# Designing a minibinder for a DUF2059 domain-containing protein

The target is a DUF2059 domain-containing protein from a Gammaproteobacteria bacterium.

Target sequence: MKISNPLRSASFCLIASLLLVSSYANADAIRDANRLLQVTNMGKHFESLALRQTRDILRTYASIVSMSAEITLPEQIKNSIAACYVDVYAWEKFQPGIARILADNLSQKQLHLLTDFYLDRGLPPREIQTFKDTIAMAGHIQHLAAEYMYRNSASCVEHDAALILDYLANGQEFSQKPFHTE

Starting binder: SHKLLNEFFEENKDKSKDEQTELKWKTYFIYFNVKIVFTLLPDYFLQDGLTDEELEEMIQKKAVRMAKKYIV

Predicted structure:
């Protein structure tokens, strides 16, 4: 006769239930953060800036190569570099981390207050201090977002460095030219 | 002008030429990332009317701080 241990089974169910409740609470905050990002049209603004920055990165790399080696960066290398940045600068890949930063650093009340503000629904006088406290978080959120963006794109810069340094080593004659400095 | 970036590069002139090139490379990459975030998020949160010069200084300061943390 096998005796089951109902206490072990109940403990496992309670642990699983606690994990589900935590996920549900985070899901609500993430949803409210994503609503805020939608009403501010953040995705459109991000993709416009990211496209310009990808071109500026390529121009900067081509300038460094031209100054140091007097050679043109091949189109294959430029295309490989651009493909990495197109992938990591996609709003749908960046958005979850930004929504998490907002949800972790702002209360749901603060997220709703910002959403109402940007929808031109006014600011109730009793909420003025809460709104000021929310705006005071802006610098902290900017710094976290910059750290997040770097961590999610840093593999692209390591990939770029490897491609360009390998090209310079194999595409140059055996004369050691110093980098041009002014 | 990238004044703060150039000051940071001068602080590292004692490194080898390859190390200096890699530092400039990665620091400019960080600078462009910070520029996206700080340009995008000021319209969202910052409502004090920063000038272009003030914003550029903030971007360069953050980029140098991050380069010291992650690259150097």
């Amino acid at each position: 006769m096998k005796i089951s241990n109902p206490l072990r089974s109940a403990s496992f169910c309670l642990i699983a239930s606690l994990l589900l409740v935590s996920s549900y609470a985070n899901a609500d905050a993430i949803r409210d953060a994503n609503r805020l990002l939608q009403v501010t049209n953040m995705g459109k603004h991000f993709e416009s800036l990211a496209l310009r920055q990808t071109r500026d990165i390529l121009r900067t790399y081509a300038s460094i190569v031209s100054m140091s080696a007097e050679i043109t960066l091949p189109e294959q290398i430029k295309n490989s570099i651009a493909a990495c940045y197109v992938d990591v600068y996609a709003w749908e890949k960046f958005q979850p981390g930004i929504a998490r930063i907002l949800a972790d650093n702002l209360s749901q009340k603060q997220l709703h207050l910002l959403t109402d503000f940007y929808l031109d629904r006014g600011l109730p006088p009793r909420e003025i201090q809460t709104f000021k406290d929310t705006i005071a978080m802006a610098g902290h959120i900017q710094h976290l977002a910059a750290e997040y963006m770097y961590r999610n794109s840093a593999s692209c810069v390591e990939h770029d460095a490897a491609l360009i340094l390998d090209y310079l080593a194999n595409g140059q004659e055996f004369s050691q030219k110093p980098f041009h400095t002014e | 002008s990238h004044k703060l970036l150039n000051e940071f590069f001068e602080e590292n002139k004692d490194k080898s030429k390859d190390e200096q090139t890699e530092l400039k490379w990665k620091t400019y990459f960080i600078y462009f990332n910070v520029k996206i975030v700080f340009t995008l998020l000021p319209d969202y949160f910052l409502q004090d009317g920063l000038t272009d010069e003030e914003l550029e200084e903030m971007i360069q300061k953050k980029a140098v701080r991050m380069a010291k943390k992650y690259i150097v």

All structures and effects on binding described here come from computational prediction, not from measurement.

## Arg65Thr and Tyr70Ser

The starting binder is the first template, meaning the best design so far. What happens when its helix 3 receives Arg65Thr and Tyr70Ser?

Result: The mutant scores far below the template and cannot be placed reliably on the target. Binder Tyr70 normally hydrogen-bonds to target Glu147 and rests against Tyr150, while Arg65 has no lasting contact. Losing the ring is the likelier cause, though the changes are not separated.

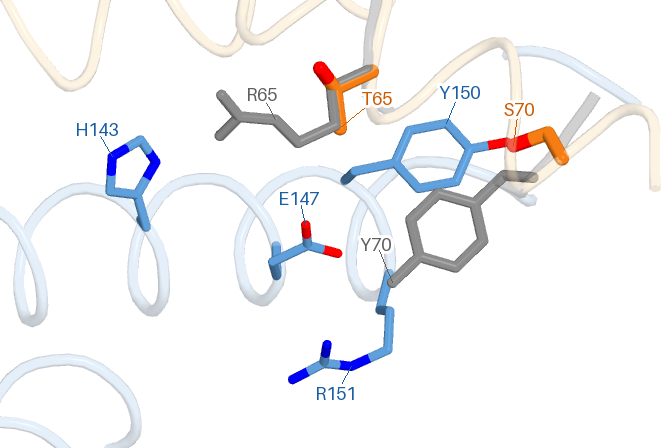
Arg65Thr and Tyr70Ser overlaid on the template's pose, with old side chains gray, new ones orange, and target His143, Glu147, Tyr150 and Arg151 blue. Here and below, any dashes link polar atoms that lie close in one sampled model; some don't hold up in repeat predictions, and the text doesn't count them.

## Thr21Ser and Phe45Gln

How does the binder respond to Thr21Ser and Phe45Gln in helix 2?

Result: The modelled interface deteriorates sharply, leaving no dependable pose. In the template, Thr21 only grazes target Ile64, but Phe45 sits among target Leu106, Leu114, Ile135, Ala138 and Ile141. A polar amide probably suits this hydrophobic pocket poorly.

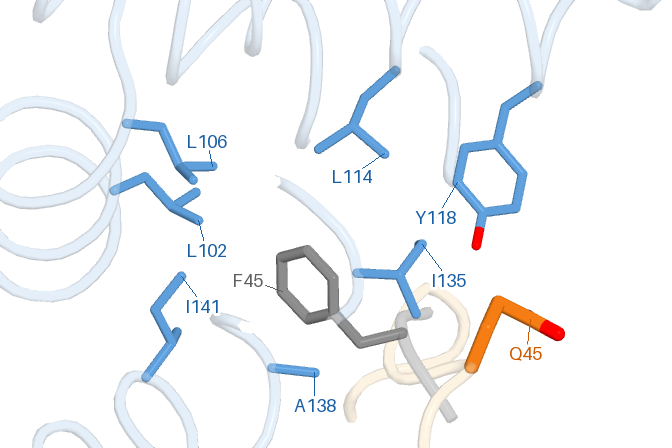
Phe45Gln overlaid on the template's pose, near target Leu106, Leu114, Ile135 and Ile141.

## Phe32Gly and Asn33His

What do Phe32Gly and Asn33His do midway along helix 2?

Result: This is a poorer predicted binder. His33 preserves asparagine's hydrogen bonds to target Tyr89 and Ser153, whereas Gly32 gives up nearly all the packing against target Gln53, Asp56, Ile57 and Thr60. This suggests that the missing ring matters more.

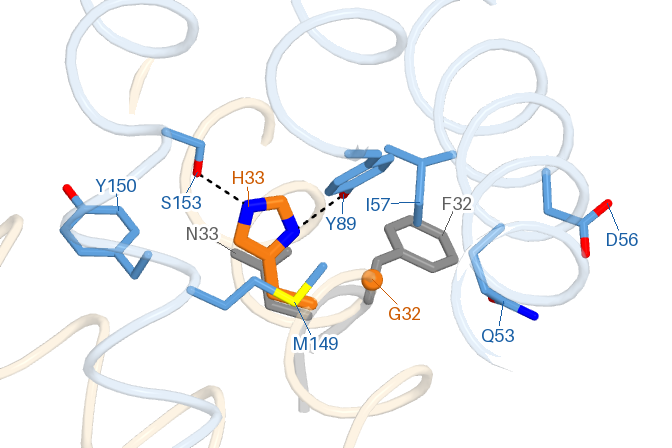
Phe32Gly and Asn33His beside target Gln53, Ile57, Tyr89 and Ser153.

## Gln47Met and Met66Ser

What follows from pairing Gln47Met in the loop with Met66Ser in helix 3?

Result: The pair scores far below the template, and its placement is uncertain. Gln47 has no regular partner in the template, while Met66 lies against target Ala146, Glu147 and Tyr150. Serine may be too short to cover that surface.

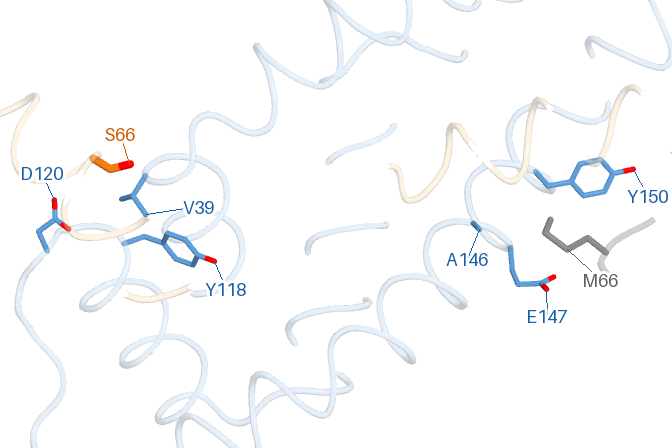
Met66Ser overlaid on the template's pose, with target residues including Ala146, Glu147 and Tyr150.

## Asn33Tyr and Tyr70Asn

How does the binder fare with Asn33Tyr in helix 2 and Tyr70Asn in helix 3?

Result: It is a much poorer predicted binder, with no trustworthy pose. Tyrosine may crowd the site where Asn33 bonds to target Tyr89 and Ser153, and Asn70 has no ring to set against target Tyr150. Either change could be responsible.

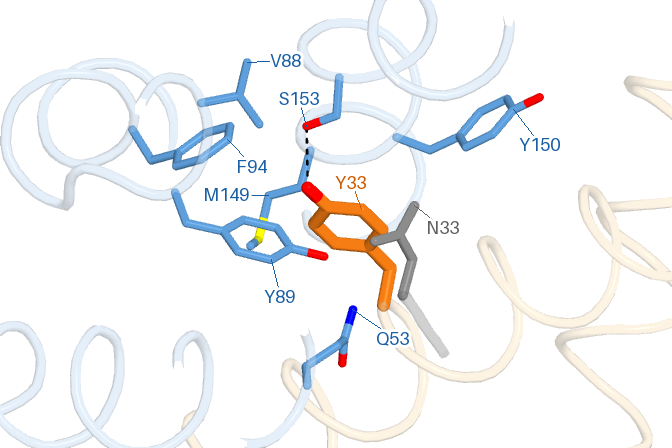
Asn33Tyr among target Tyr89, Phe94, Met149 and Ser153.

## Tyr70Ile

What does Tyr70Ile do on its own?

Result: The modelled interface deteriorates. Isoleucine still meets target Tyr150 but loses both the packing and the hydrogen bond with Glu147. Binder Lys62 also lets go of target His143, and binder Asn33 loses its bond to Ser153. Hydrophobic character alone seems insufficient at position 70.

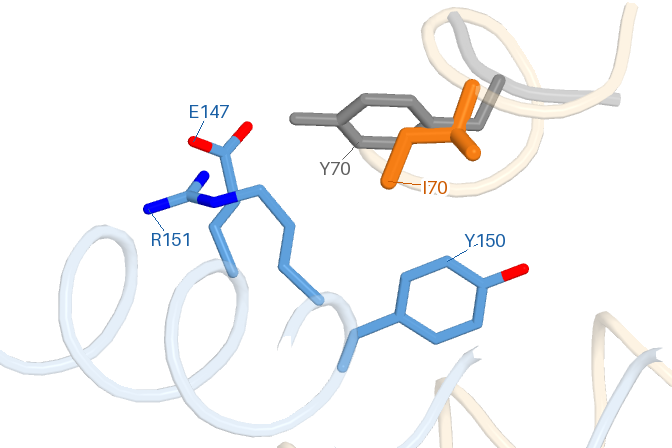
Tyr70Ile beside target Glu147, Tyr150 and Arg151.

## Gln47Met

How does the loop change Gln47Met behave alone?

Result: It scores about level with the template and is not kept. Neither side chain holds a steady contact with the target. This points to Met66Ser as the damaging member of the earlier pair.

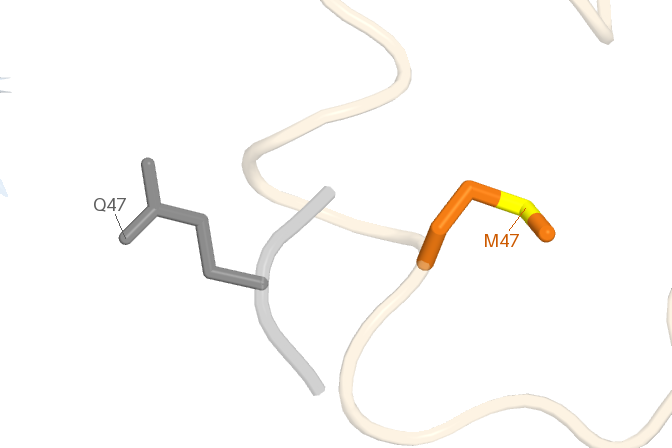
Gln47Met with the template overlaid on the mutant's pose and no target residue near enough to draw.

## Pro42Gly

What is the effect of Pro42Gly, late in helix 2?

Result: The mutant scores far below the template and finds no convincing pose. Pro42 only brushes target Gln142, so contacts do not explain the drop. Glycine's flexibility may unsettle the stretch carrying binder Leu40, Tyr44 and Phe45.

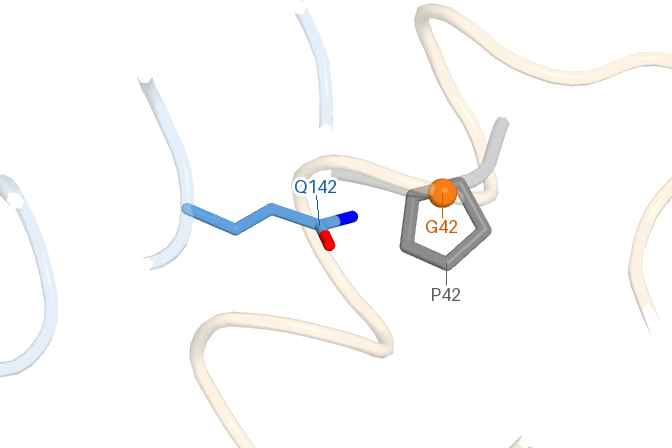
Pro42Gly beside target Gln142.

## Val34Phe

What happens when Val34Phe enlarges a side chain in helix 2?

Result: The modelled interface deteriorates severely, and the binder's position becomes unclear. Valine makes only glancing contact with target Ala146. A phenyl ring may not fit there, since light contact need not mean spare room.

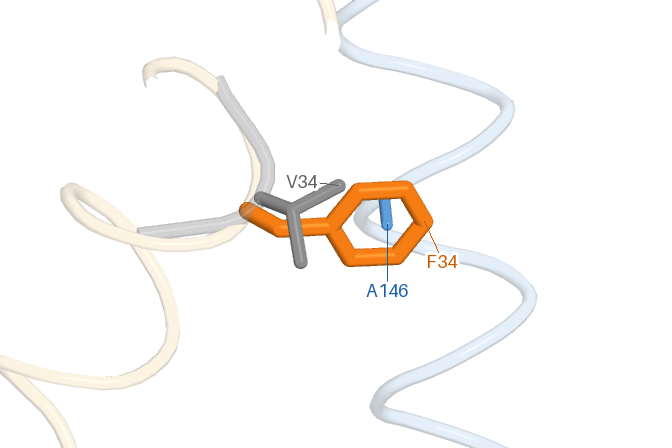
Val34Phe overlaid on the template's pose, beside target Ala146.

## Leu46Tyr and Tyr70Gln

How do Leu46Tyr in the loop and Tyr70Gln in helix 3 work together?

Result: They make a poorer predicted binder. Tyr46 scarcely reaches target Ile135. Gln70 touches and hydrogen-bonds to target Tyr150 but abandons Glu147, and binder Lys26 loses its salt bridge to target Glu158. As with isoleucine, the lost Glu147 contact may contribute.

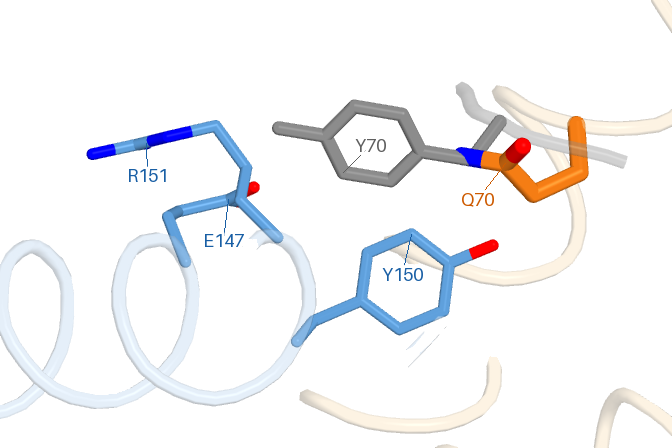
Tyr70Gln beside target Glu147, Tyr150 and Arg151.

## Tyr70Arg

What if Tyr70Arg puts a positive charge at this position?

Result: The mutant scores far below the template. Arginine could in principle pair with target Glu147, yet no reliable complex emerges. Every replacement tried here accompanies a decline, suggesting that the site favors tyrosine's combination of ring and hydroxyl.

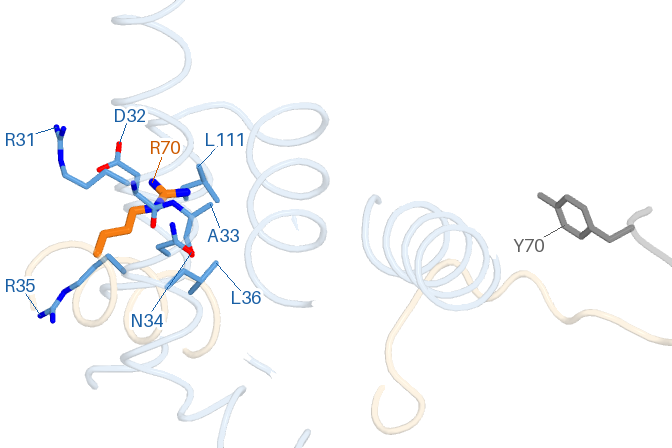
Tyr70Arg overlaid on the template's pose, with target residues including Arg31, Asp32, Arg35 and Leu111.

## Lys26Arg

What comes of exchanging basic residues with Lys26Arg in helix 2?

Result: Predicted binding is essentially unchanged, so the template stays. Arginine keeps the salt bridge to target Glu158 and adds contact with Val157, while binder Val37 and Tyr44 lose some packing. Either positive side chain appears to serve.

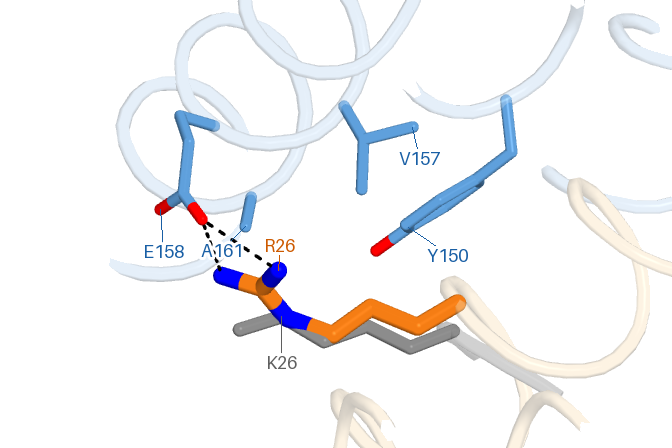
Lys26Arg near target Tyr150, Val157, Glu158 and Ala161.

## Phe38Asp and Leu40Tyr

How does helix 2 take to Phe38Asp and Leu40Tyr?

Result: The modelled interface deteriorates greatly. Asp38 retains little of phenylalanine's contact with target Gln142. Tyr40 keeps leucine's target neighbors Met42, His45 and Leu49 but loses Phe46, and binder Asn33 no longer bonds to target Ser153. Poorer packing at either changed site could explain the decline.

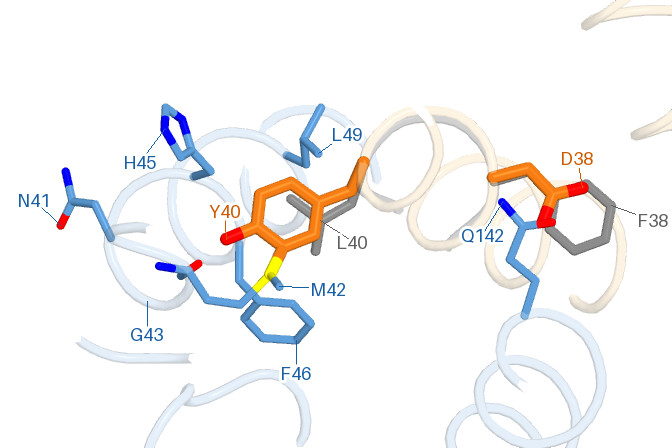
Phe38Asp and Leu40Tyr with target Met42, His45, Phe46, Leu49 and Gln142.

## Tyr44Leu

What does Tyr44Leu do near the end of helix 2?

Result: The mutant scores far above the template and replaces it. Leucine keeps tyrosine's contacts with target Leu36, Thr40 and Met42 and the backbone hydrogen bond to Tyr118, and also reaches Leu102. A smaller, wholly nonpolar side chain plausibly settles better into this largely hydrophobic pocket. Elsewhere, binder Asp18 and Leu46 gain contact with target Leu165 and Tyr118 respectively, while binder Phe29 loses target Ile57.

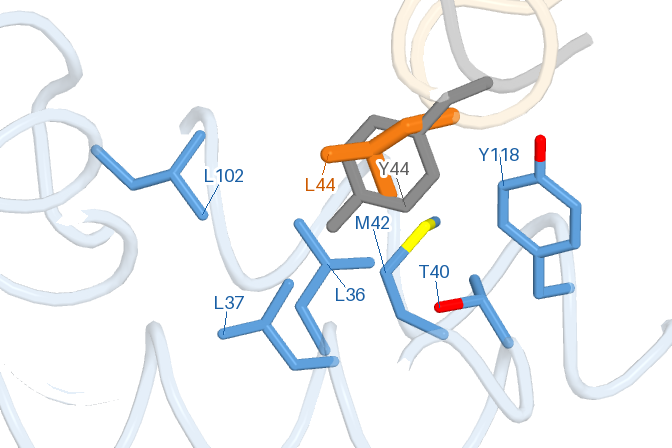
Tyr44Leu among target Leu36, Thr40, Met42, Leu102 and Tyr118.

## Trp25Leu and Pro42Lys

With Leu44 in place, what follows from Trp25Leu and Pro42Lys in helix 2?

Result: This is a better predicted binder, and both changes join the template. Like tryptophan, Leu25 lies against target Tyr61, Ala161 and Ile164. It trades Ile81 and Asp160 for Ile64 and a backbone hydrogen bond to Tyr61. Lys42 only skims target Gln142, which proline presses against in the Leu44 template, but binder Phe38 gains a backbone hydrogen bond to that glutamine.

Other contacts come and go, and binder Leu44 loses target Leu102, so that contact seems dispensable. The helix may seat better overall, but neither change can be credited alone.

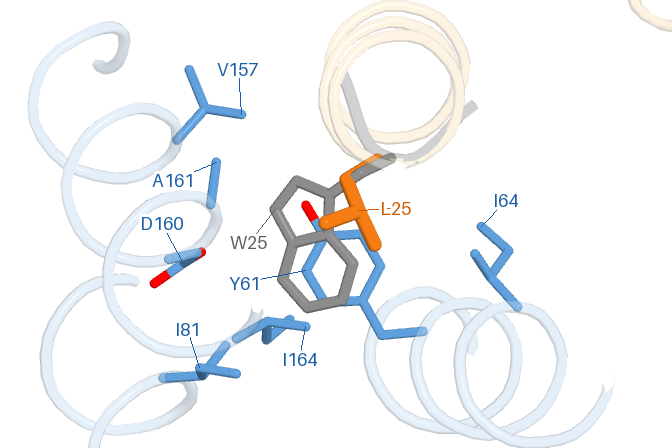
Trp25Leu among target Tyr61, Ile64, Ile81, Ala161 and Ile164.

## Leu25Ile and Thr39Asn

How does this template respond to Leu25Ile and Thr39Asn in helix 2?

Result: The mutant scores about the same, and neither change is kept. Ile25 has the same target neighbors as leucine but lacks the backbone bond to Tyr61, and Asn39 loses threonine's contact with target Leu49. Neither interaction appears essential.

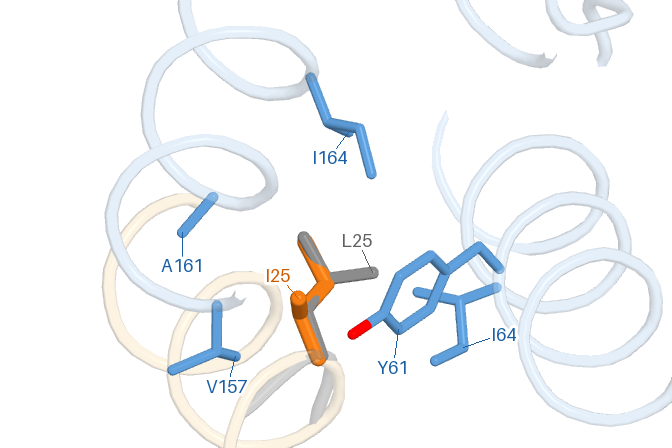
Leu25Ile among target Tyr61, Ile64, Ala161 and Ile164.

## The design with Trp25Leu, Pro42Lys and Tyr44Leu

The best design overall carries these three changes. It scores far above the starting binder, and its interface is predicted with confidence.

Final binder: SHKLLNEFFEENKDKSKDEQTELKLKTYFIYFNVKIVFTLLKDLFLQDGLTDEELEEMIQKKAVRMAKKYIV

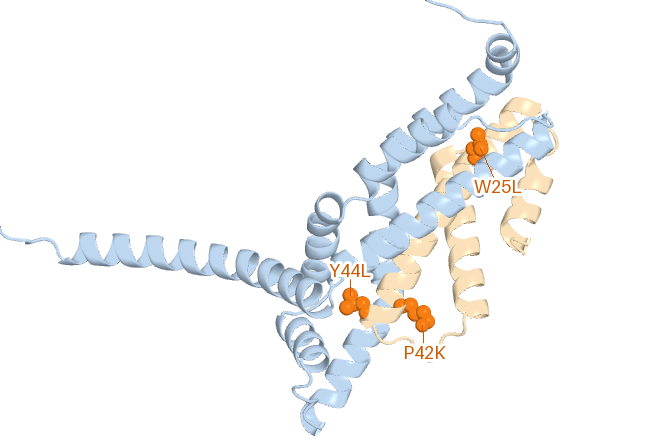
The whole complex, with the target pale blue, the binder pale orange and the side chains changed by Trp25Leu, Pro42Lys and Tyr44Leu as orange spheres.

## What this target wants from a binder

The predictions favor a long hydrophobic face on binder helix 2. The clearest preference is for leucine over tyrosine at position 44, against target Leu36, Thr40 and Met42. Paired changes suggest, less firmly, keeping Phe45 in its nonpolar pocket, along with Phe32, Phe38 and Leu40. Position 25 accepts leucine or isoleucine alongside Lys42.

Among the polar contacts, binder Asn33 supplies hydrogen bonds to target Tyr89 and Ser153, and lysine or arginine at 26 pairs with target Glu158. On helix 3, the predictions favor Met66 and Tyr70 against target Glu147 and Tyr150.

They argue against replacing binder Tyr70, placing phenylalanine at 34 or glycine at 42, and probably against exchanging large packing side chains for small or polar ones.